Target, a response regulator from an unclassified member of the Halobacteriales (the sequence may be one domain of it): MASTDQTRVLLADDQAEIRLMLEAKFRQEGYEITAVEDGRECLDVLTDENTELPDLVILDVMMPRVDGFRALREIRETHELSIPVVMLTSRDQEEDTVRALDAGVTEYVTKPFSPRELIARLDRHL
Starting binder, a minibinder of 65 residues: MEEEDSRREIIEKFFAELFEAYLKGEIPEEYVERLFNLLLRKGYNSEKFRRVYALFRERLREKRR

Predicted complex (target, then binder):
């Protein structure tokens, strides 16, 4: 297996079954994936000088301690990273969409989605 | 809530693909076992899940003979 050109994805989602399923699916598709439980861990990975930056970040909206909106804002404003960020939400409410756009989201994806649909959406930003 | 319904639908879509991949040897047994254990702990008990879980358990018994 060639490892030098793998696309790197960082996933933050507080539901263990979602993390496990996405980890399995993305690895099957040839991605290198790191999965964390919340926005704080996501930010810790992004700011760790000893790790390579991911090519794309997937953020669930609802997470404990540091939610998806807070994490996105820190990524864009505090750390000034332009890495594509895709947010996952269970609701398509105008207020949430506007909030994500104001914070600099790359794409806002409404649940539910199929594995194929998610991969296709991510590909557009890589 | 809408969040719970969305999560369950995602599980159903991914689970079918992941189990087929496991049967083909493309996904390690460890991932499937961890997933089943998580779903059981969360009370997931659809008819499809019960059938697939039974098949998985039977496959484990055959391997350990």
């Amino acid at each position: 297996m060639a490892s030098t050109d793998q696309t790197r994805v960082l996933l933050a989602d507080d539901q263990a079954e979602i993390r496990l399923m996405l980890e399995a699916k993305f690895r099957q598709e040839g991605y290198e994936i790191t999965a964390v439980e919340d926005g704080r861990e996501c930010l810790d990975v992004l700011t760790d000088e000893n790790t390579e930056l991911p090519d794309l970040v997937i953020l669930d909206v609802m997470m404990p301690r540091v939610d998806g909106f807070r994490a996105l804002r820190e990524i864009r404003e505090t750390h000034e990273l332009s890495i594509p960020v895709v947010m996952l939400t269970s609701r398509d409410q105008e207020e949430d969409t506007v909030r994500a756009l104001d914070a600099g989201v790359t794409e806002y994806v409404t649940k539910p989605f199929s594995p194929r649909e998610l991969i296709a959406r991510l590909d557009r930003h890589l | 809530m809408e969040e719970e319904d969305s999560r369950r639908e995602i599980i159903e879509k991914f689970f079918a693909e992941l189990f087929e991949a496991y049967l083909k040897g493309e996904i390690p047994e460890e991932y499937v076992e961890r997933l089943f254990n998580l779903l059981l702990r969360k009370g997931y008990n659809s008819e499809k899940f019960r059938r697939v879980y039974a098949l998985f358990r039977e496959r484990l018994r055959e391997k350990r003979r």

The site on the target had two parts. One was a helix, represented by A16 to R27 and Q28, which offered a greasy strip (I18, L20, M21, L22, A24) edged by charged and polar residues (E17, K25, R27, Q28). The other was the loop K111 to S114 with the first residues of the following helix, P115 and R116. The starting binder placed two helices here. Its helix 1 reached both parts, with I10 and F14 among its nonpolar contacts and E17 paired with the target's K25. Its helix 2 lay along the target helix through Y31, L35 and L38. All structures and all outcomes below were computed by a structure prediction model; no assay was run.

Variant 1: E3N and Y31N

It would seem that E3N and Y31N together left predicted affinity for the target lower. In the baseline, the binder's Y31 on helix 2 lay against L20 and A24 of the target and hydrogen-bonded to R27, while E3, near the start of helix 1, touched S90 with the like-charged D60 nearby. The model did not settle on a bound position for the variant, so no new contacts could be read. Asparagine is smaller than tyrosine and lacks its ring, which may have cost nonpolar contact, but the two edits were not separated. The baseline was kept.

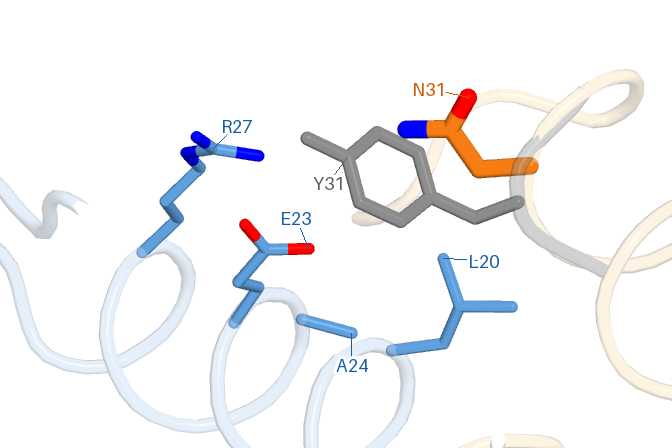
Close-up of Y31N, with the old side chain in gray, the new one in orange, and the target's L20, E23, A24 and R27 in blue. Only one of the repeated predictions is pictured each time, with dashes for its possible hydrogen bonds; only those that persist from model to model count as bonds in the text.

Variant 2: I10Q and F15L

What was modeled in this case was I10Q with F15L, and the pair appeared to enhance binding to the target in the prediction. On helix 1, I10 had packed against the target's K111, P112 and F113. Q10 kept P112 and F113 and added a hydrogen bond to the backbone of F113. F15 had made no steady contact, and L15 only grazed M21. A polar side chain able to bond with the exposed loop backbone may have suited this spot, though F15L could have contributed. Both edits were carried forward.

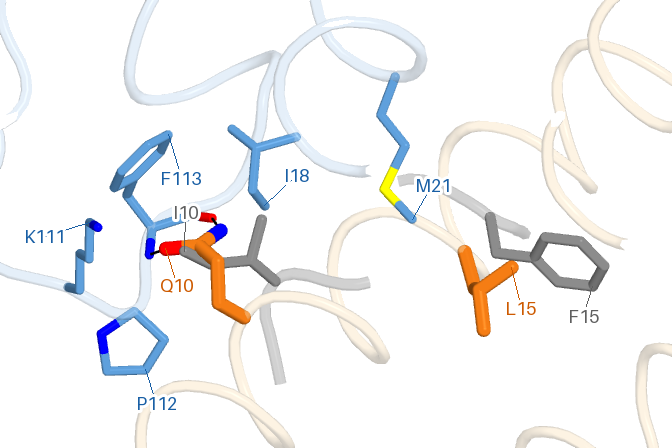
Close-up of I10Q and F15L, with the target's I18, M21, K111, P112 and F113.

Variant 3: E26K, L39I and K42A

With E26K, L39I and K42A, the association of this binder with the target seemed to deteriorate badly, as predicted. In the baseline, the binder's E26, in the loop between helices 1 and 2, hydrogen-bonded to Q28 of the target. On helix 2, L39 packed on the target's E17, and K42 formed a salt bridge with that same residue. No trustworthy bound arrangement emerged for the variant. Losing the K42 charge opposite E17 was one possible cause, but three edits came together and none could be singled out. The baseline stood.

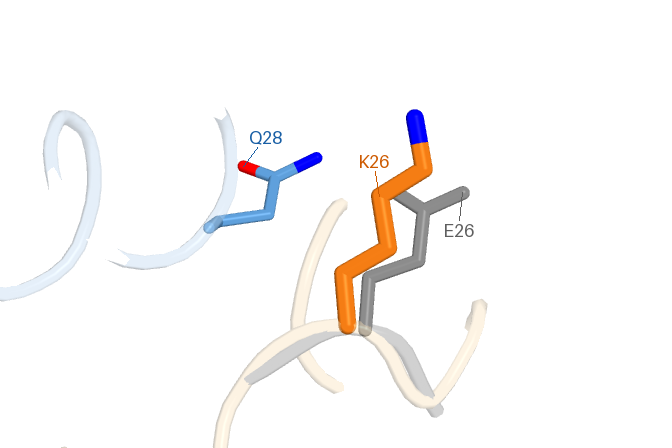
Close-up of E26K, with the variant laid onto the earlier design's pose and the target's Q28 shown.

Variant 4: F14M, Y31D and K42A

Looking at F14M, Y31D and K42A, the predicted binding verdict was favorable. M14 on helix 1 still packed on the target's I18, M21, L22 and P115, but gave up the contacts F14 had made with F113 and S114. D31 kept only A24 of the earlier tyrosine's contacts, and A42 merely brushed the target's E17 where K42 had formed a salt bridge. The contact list therefore shrank at all three positions and did not explain the gain. An acidic residue near the target's R27 is plausible on charge grounds, but the edits were not tested singly. All three joined the baseline.

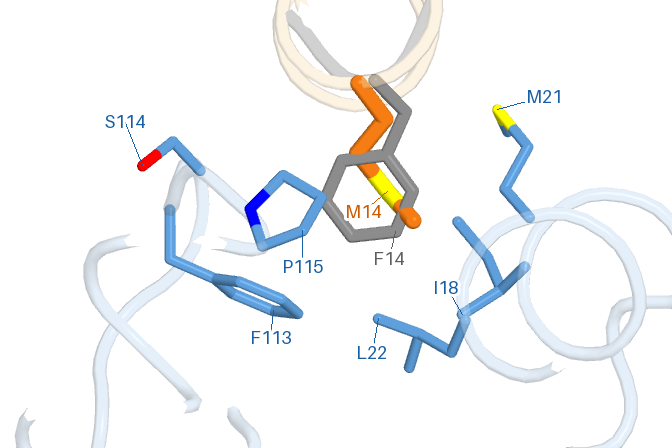
Close-up of F14M, with the target's I18, M21, L22, F113, S114 and P115.

Variant 5: E17L and R34I

It would seem that E17L with R34I left predicted affinity for the target much lower. The binder's E17, on helix 1, had formed a salt bridge with K25, packed on P115 and R116, and hydrogen-bonded to the backbone of R116. R34, on helix 2, sat near the like-charged R27 of the target. The variant gave no dependable bound pose. Leucine can supply neither the charge nor the hydrogen bond of glutamate, which probably mattered, although R34I changed at the same time. Neither edit was kept.

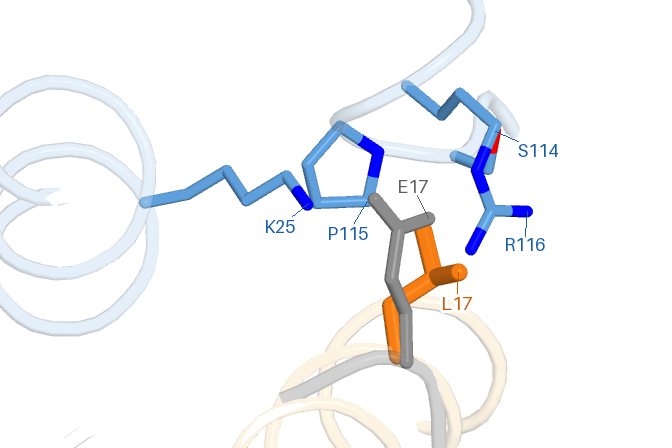
Close-up of E17L, with the variant laid onto the earlier design's pose and the target's K25, S114, P115 and R116 shown.

Variant 6: R34W

What was modeled in this case was R34W alone, and it appeared to impair binding to the target severely in the prediction. The only contact noted for R34 in the baseline was its closeness to the target's R27, a pairing of like charges that would be expected to be mildly unfavorable. Removing it did not help, and the model lost confidence in where the binder sat. The contacts do not explain why; tryptophan's bulk may have been hard to accommodate. R34 stayed.

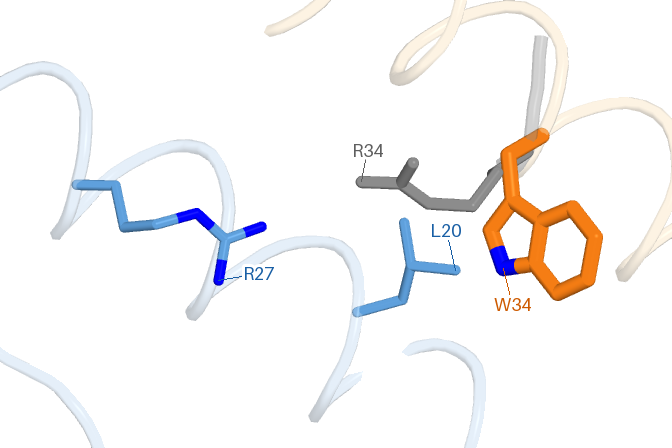
Close-up of R34W, with the variant laid onto the earlier design's pose and the target's L20 and R27 shown.

Variant 7: S6I, I11W and M14Y

With S6I, I11W and M14Y, the association of this binder with the target seemed to deteriorate sharply, again by prediction. All three lie on helix 1. S6 had made no steady contact, I11 had packed on the target's M21, and M14 had covered I18, M21, L22 and P115. With the edits in place, no reliable pose was found. Two larger aromatic side chains in the middle of the interface may have fitted poorly, but the edits were not separated. The baseline was unchanged.

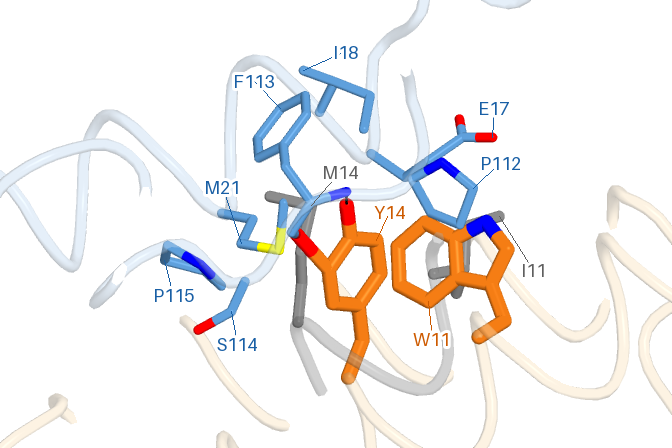
Close-up of M14Y and I11W, with the target's E17, I18, M21, P112, F113, S114 and P115.

Variant 8: E3R

Looking at E3R, the predicted binding verdict was neutral. E3, near the start of helix 1, had only grazed S90 of the target, and R3 made no steady contact at all. Even a reversal of charge changed little, presumably because this position lay at the fringe of the interface. The baseline kept E3.

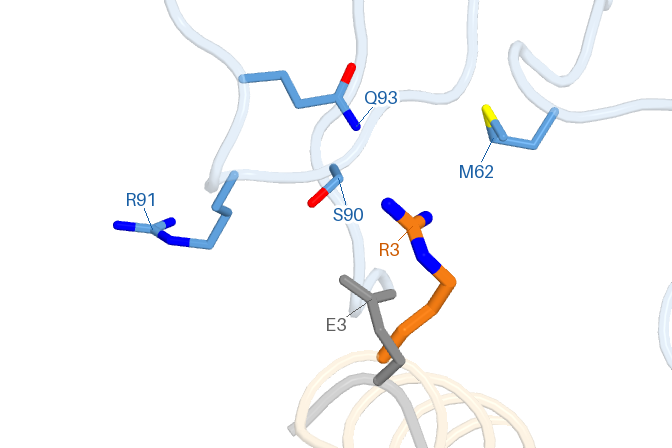
Close-up of E3R, with the target's M62, S90, R91 and Q93.

Variant 9: A21L

It would seem that A21L left predicted affinity for the target higher. A21, toward the end of helix 1, had made no steady contact. L21 packed on K25 and Q28 of the target. The longer nonpolar side chain probably helped by covering surface that alanine was too short to reach, and as the only edit, it can be credited with the gain. L21 entered the baseline.

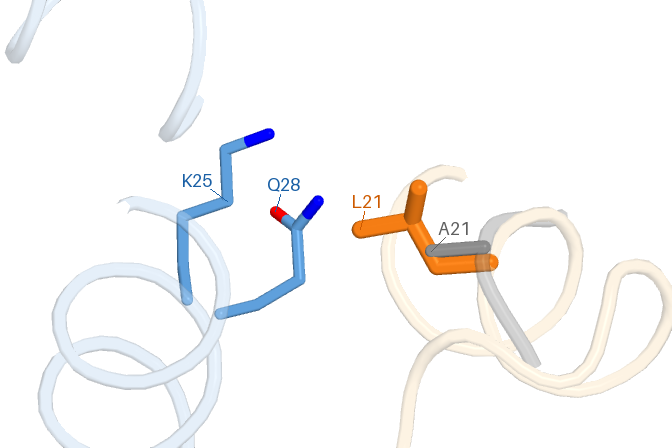
Close-up of A21L, with the target's K25 and Q28.

Variant 10: L39I

What was modeled in this case was L39I, and it appeared to impair binding to the target in the prediction. On helix 2, L39 had packed on the target's E17, whereas I39 scarcely met it. The two side chains are equally greasy but differ in shape, so the weaker contact is the likeliest explanation. L39 was retained.

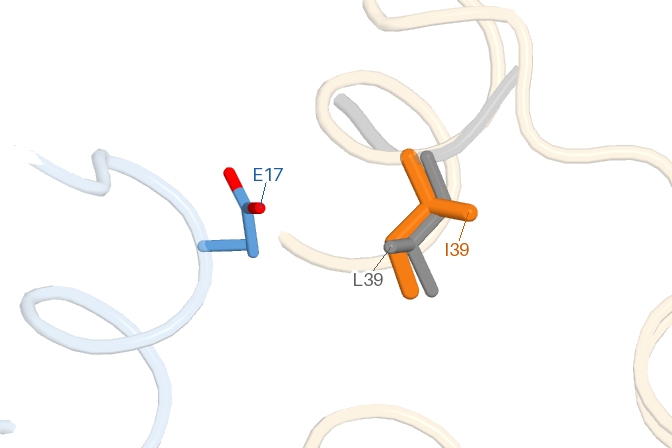
Close-up of L39I, with the target's E17.

Variant 11: K13V

With K13V, the association of this binder with the target seemed to hold, according to the model. K13, on helix 1, had packed on P112, F113 and S114 and formed a salt bridge with the target's E117. V13 kept only S114. That salt bridge was apparently worth little here, perhaps because it was exposed to solvent. Having brought no gain, the edit was not adopted.

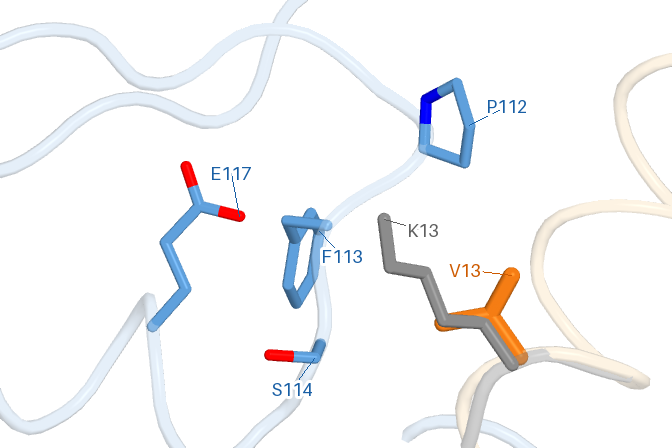
Close-up of K13V, with the target's P112, F113, S114 and E117.

Variant 12: E17Y

Looking at E17Y, the predicted binding verdict was strongly unfavorable. This edit tested the binder's E17 by itself. The baseline glutamate held its salt bridge with K25, its packing on P115 and R116, and its hydrogen bond to the backbone of R116. With Y17, no credible pose remained. Tyrosine is polar but carries no negative charge to answer K25, which likely accounts for at least part of the loss. E17 stayed.

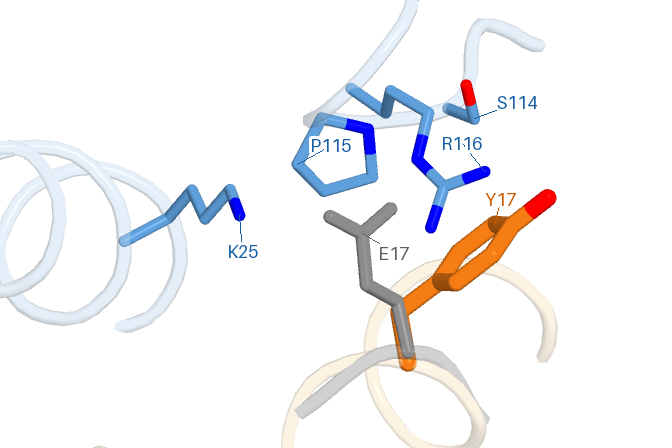
Close-up of E17Y, with the target's K25, S114, P115 and R116.

Variant 13: E26K, L38V and R57L

It would seem that E26K, L38V and R57L left predicted affinity for the target where it was. K26 lost the hydrogen bond to the target's Q28 and only skimmed it. V38, on helix 2, kept all the contacts of L38, with A16, E17 and L20. Position 57, on helix 3, touched nothing before or after. Trimming L38 to another nonpolar side chain was apparently tolerated in this combination. The baseline did not change.

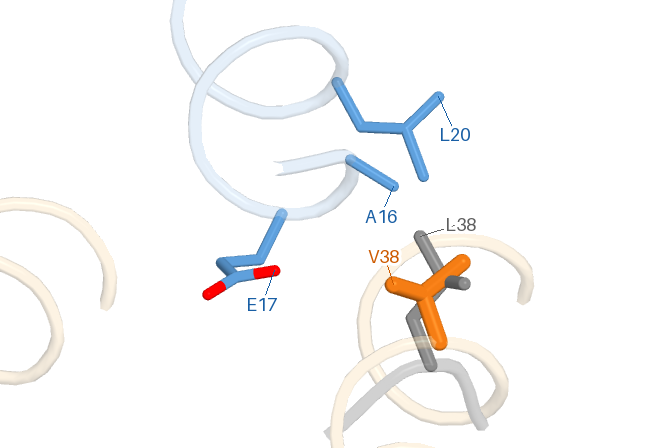
Close-up of L38V, with the target's A16, E17 and L20.

Variant 14: L35I

What was modeled in this case was L35I, and it appeared to enhance binding to the target in the prediction. On helix 2, L35 had packed on L20 and M21 of the target, and I35 packed on the same two residues. The contacts do not account for the gain; a slightly better fit of the branched side chain is possible. I35 joined the baseline.

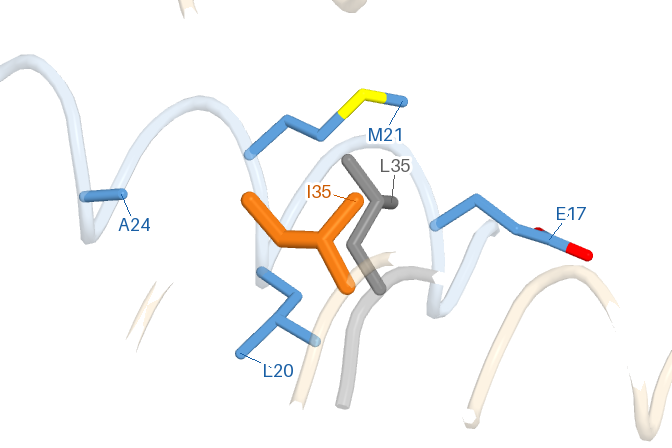
Close-up of L35I, with the target's E17, L20, M21 and A24.

Variant 15: L15S, E26K and D31N

With L15S, E26K and D31N, the association of this binder with the target seemed to deteriorate greatly in the prediction. D31, on helix 2, had formed a salt bridge with the target's R27, and N31 made no steady contact. S15 grazed M21 just as L15 had, and K26 packed on Q28 in place of the hydrogen bond from E26. Loss of the negative charge facing R27 is the most likely reason, though L15S cannot be ruled out. None of the edits was kept.

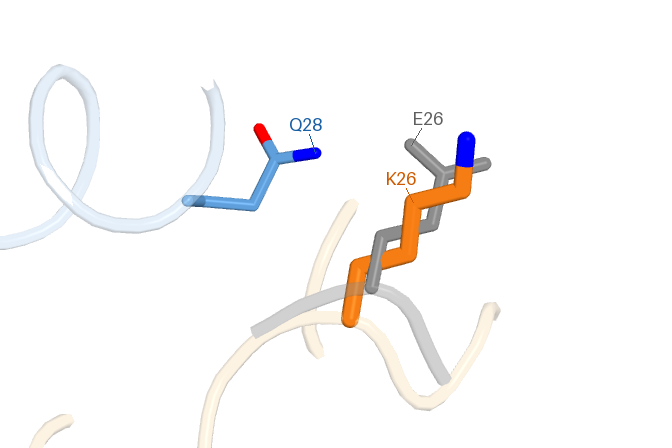
Close-up of E26K, with the target's Q28.

Variant 16: K48R

Looking at K48R, the predicted binding verdict was neutral. Position 48 lies on helix 3, away from the target, and neither side chain made steady contact with it. The edit also preserved the positive charge, so little change would be expected. K48 remained.

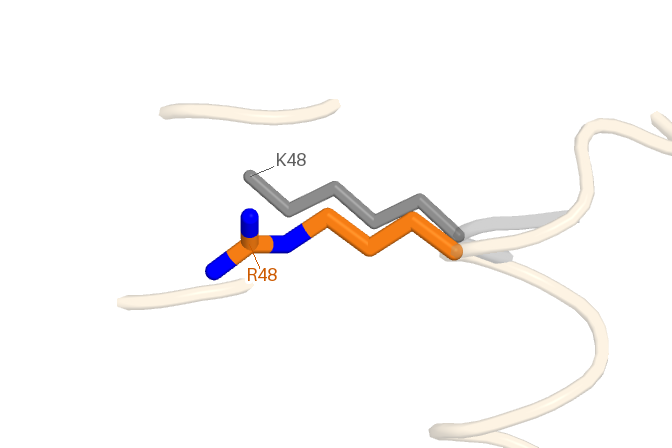
Close-up of K48R, where no target residue is close enough to be drawn.

Variant 17: I11V, E26K and Y44H

It would seem that I11V, E26K and Y44H left predicted affinity for the target unchanged. V11, on helix 1, kept M21 of the target but lost E17. K26 packed on Q28 without the earlier hydrogen bond, and H44, like Y44, barely reached the target's E17. The small nonpolar side chain at position 11 probably preserved enough of the contact with M21. The baseline stood as the final design.

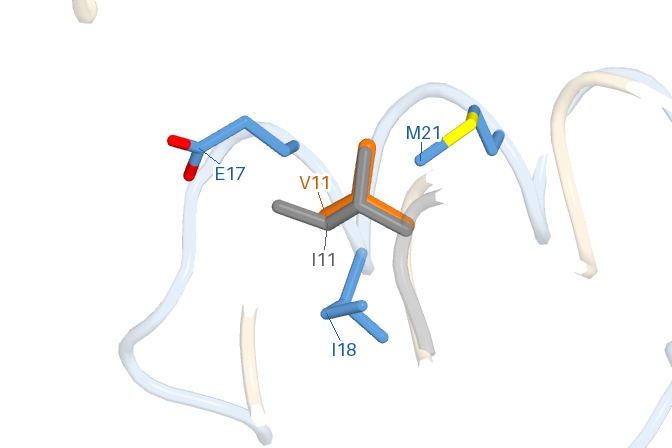
Close-up of I11V, with the target's E17, I18 and M21.

Final design

The best design overall carried I10Q, F14M, F15L, A21L, Y31D, L35I and K42A, and was predicted to bind far better than the starting binder.
Final binder: MEEEDSRREQIEKMLAELFELYLKGEIPEEDVERIFNLLLRAGYNSEKFRRVYALFRERLREKRR

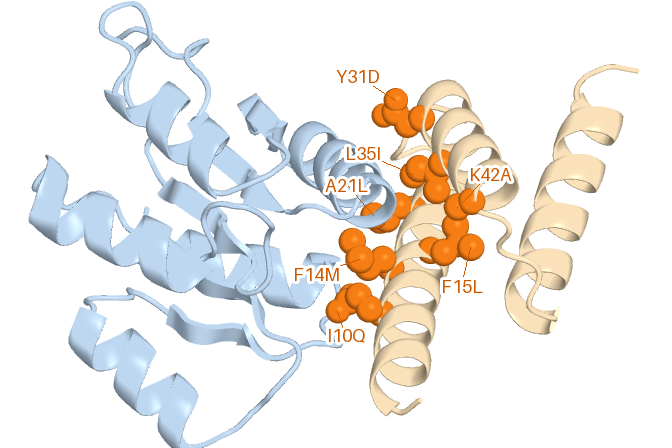
The whole final complex, with the target in pale blue, the binder in pale orange, and the side chains that differ from the start as orange spheres.

What this target wants from a binder

The predictions favored a negative charge at binder position 17, facing the target's K25 and the backbone of R116; both replacements failed, one of them as a single edit. They also pointed to an acidic residue at position 31, near the target's R27, though every test there came with other edits. Against the greasy strip, they favored nonpolar side chains: leucine at 21, isoleucine at 35 and leucine at 39, each supported by a single edit. Methionine at 14 and a small aliphatic residue at 11 fitted the same picture less certainly. Glutamine at 10 suited the F113 loop, with the same caution.

Several positions left room for choice. K13 could lose its charge, and E3 and K48 could change with little predicted effect. Lysine at 26 appeared in both neutral and failed combinations, so it was not clearly harmful. The predictions advised against tryptophan at 34 and against removing the acid at 17, and gave reason for caution with bulky aromatics at 11 and 14.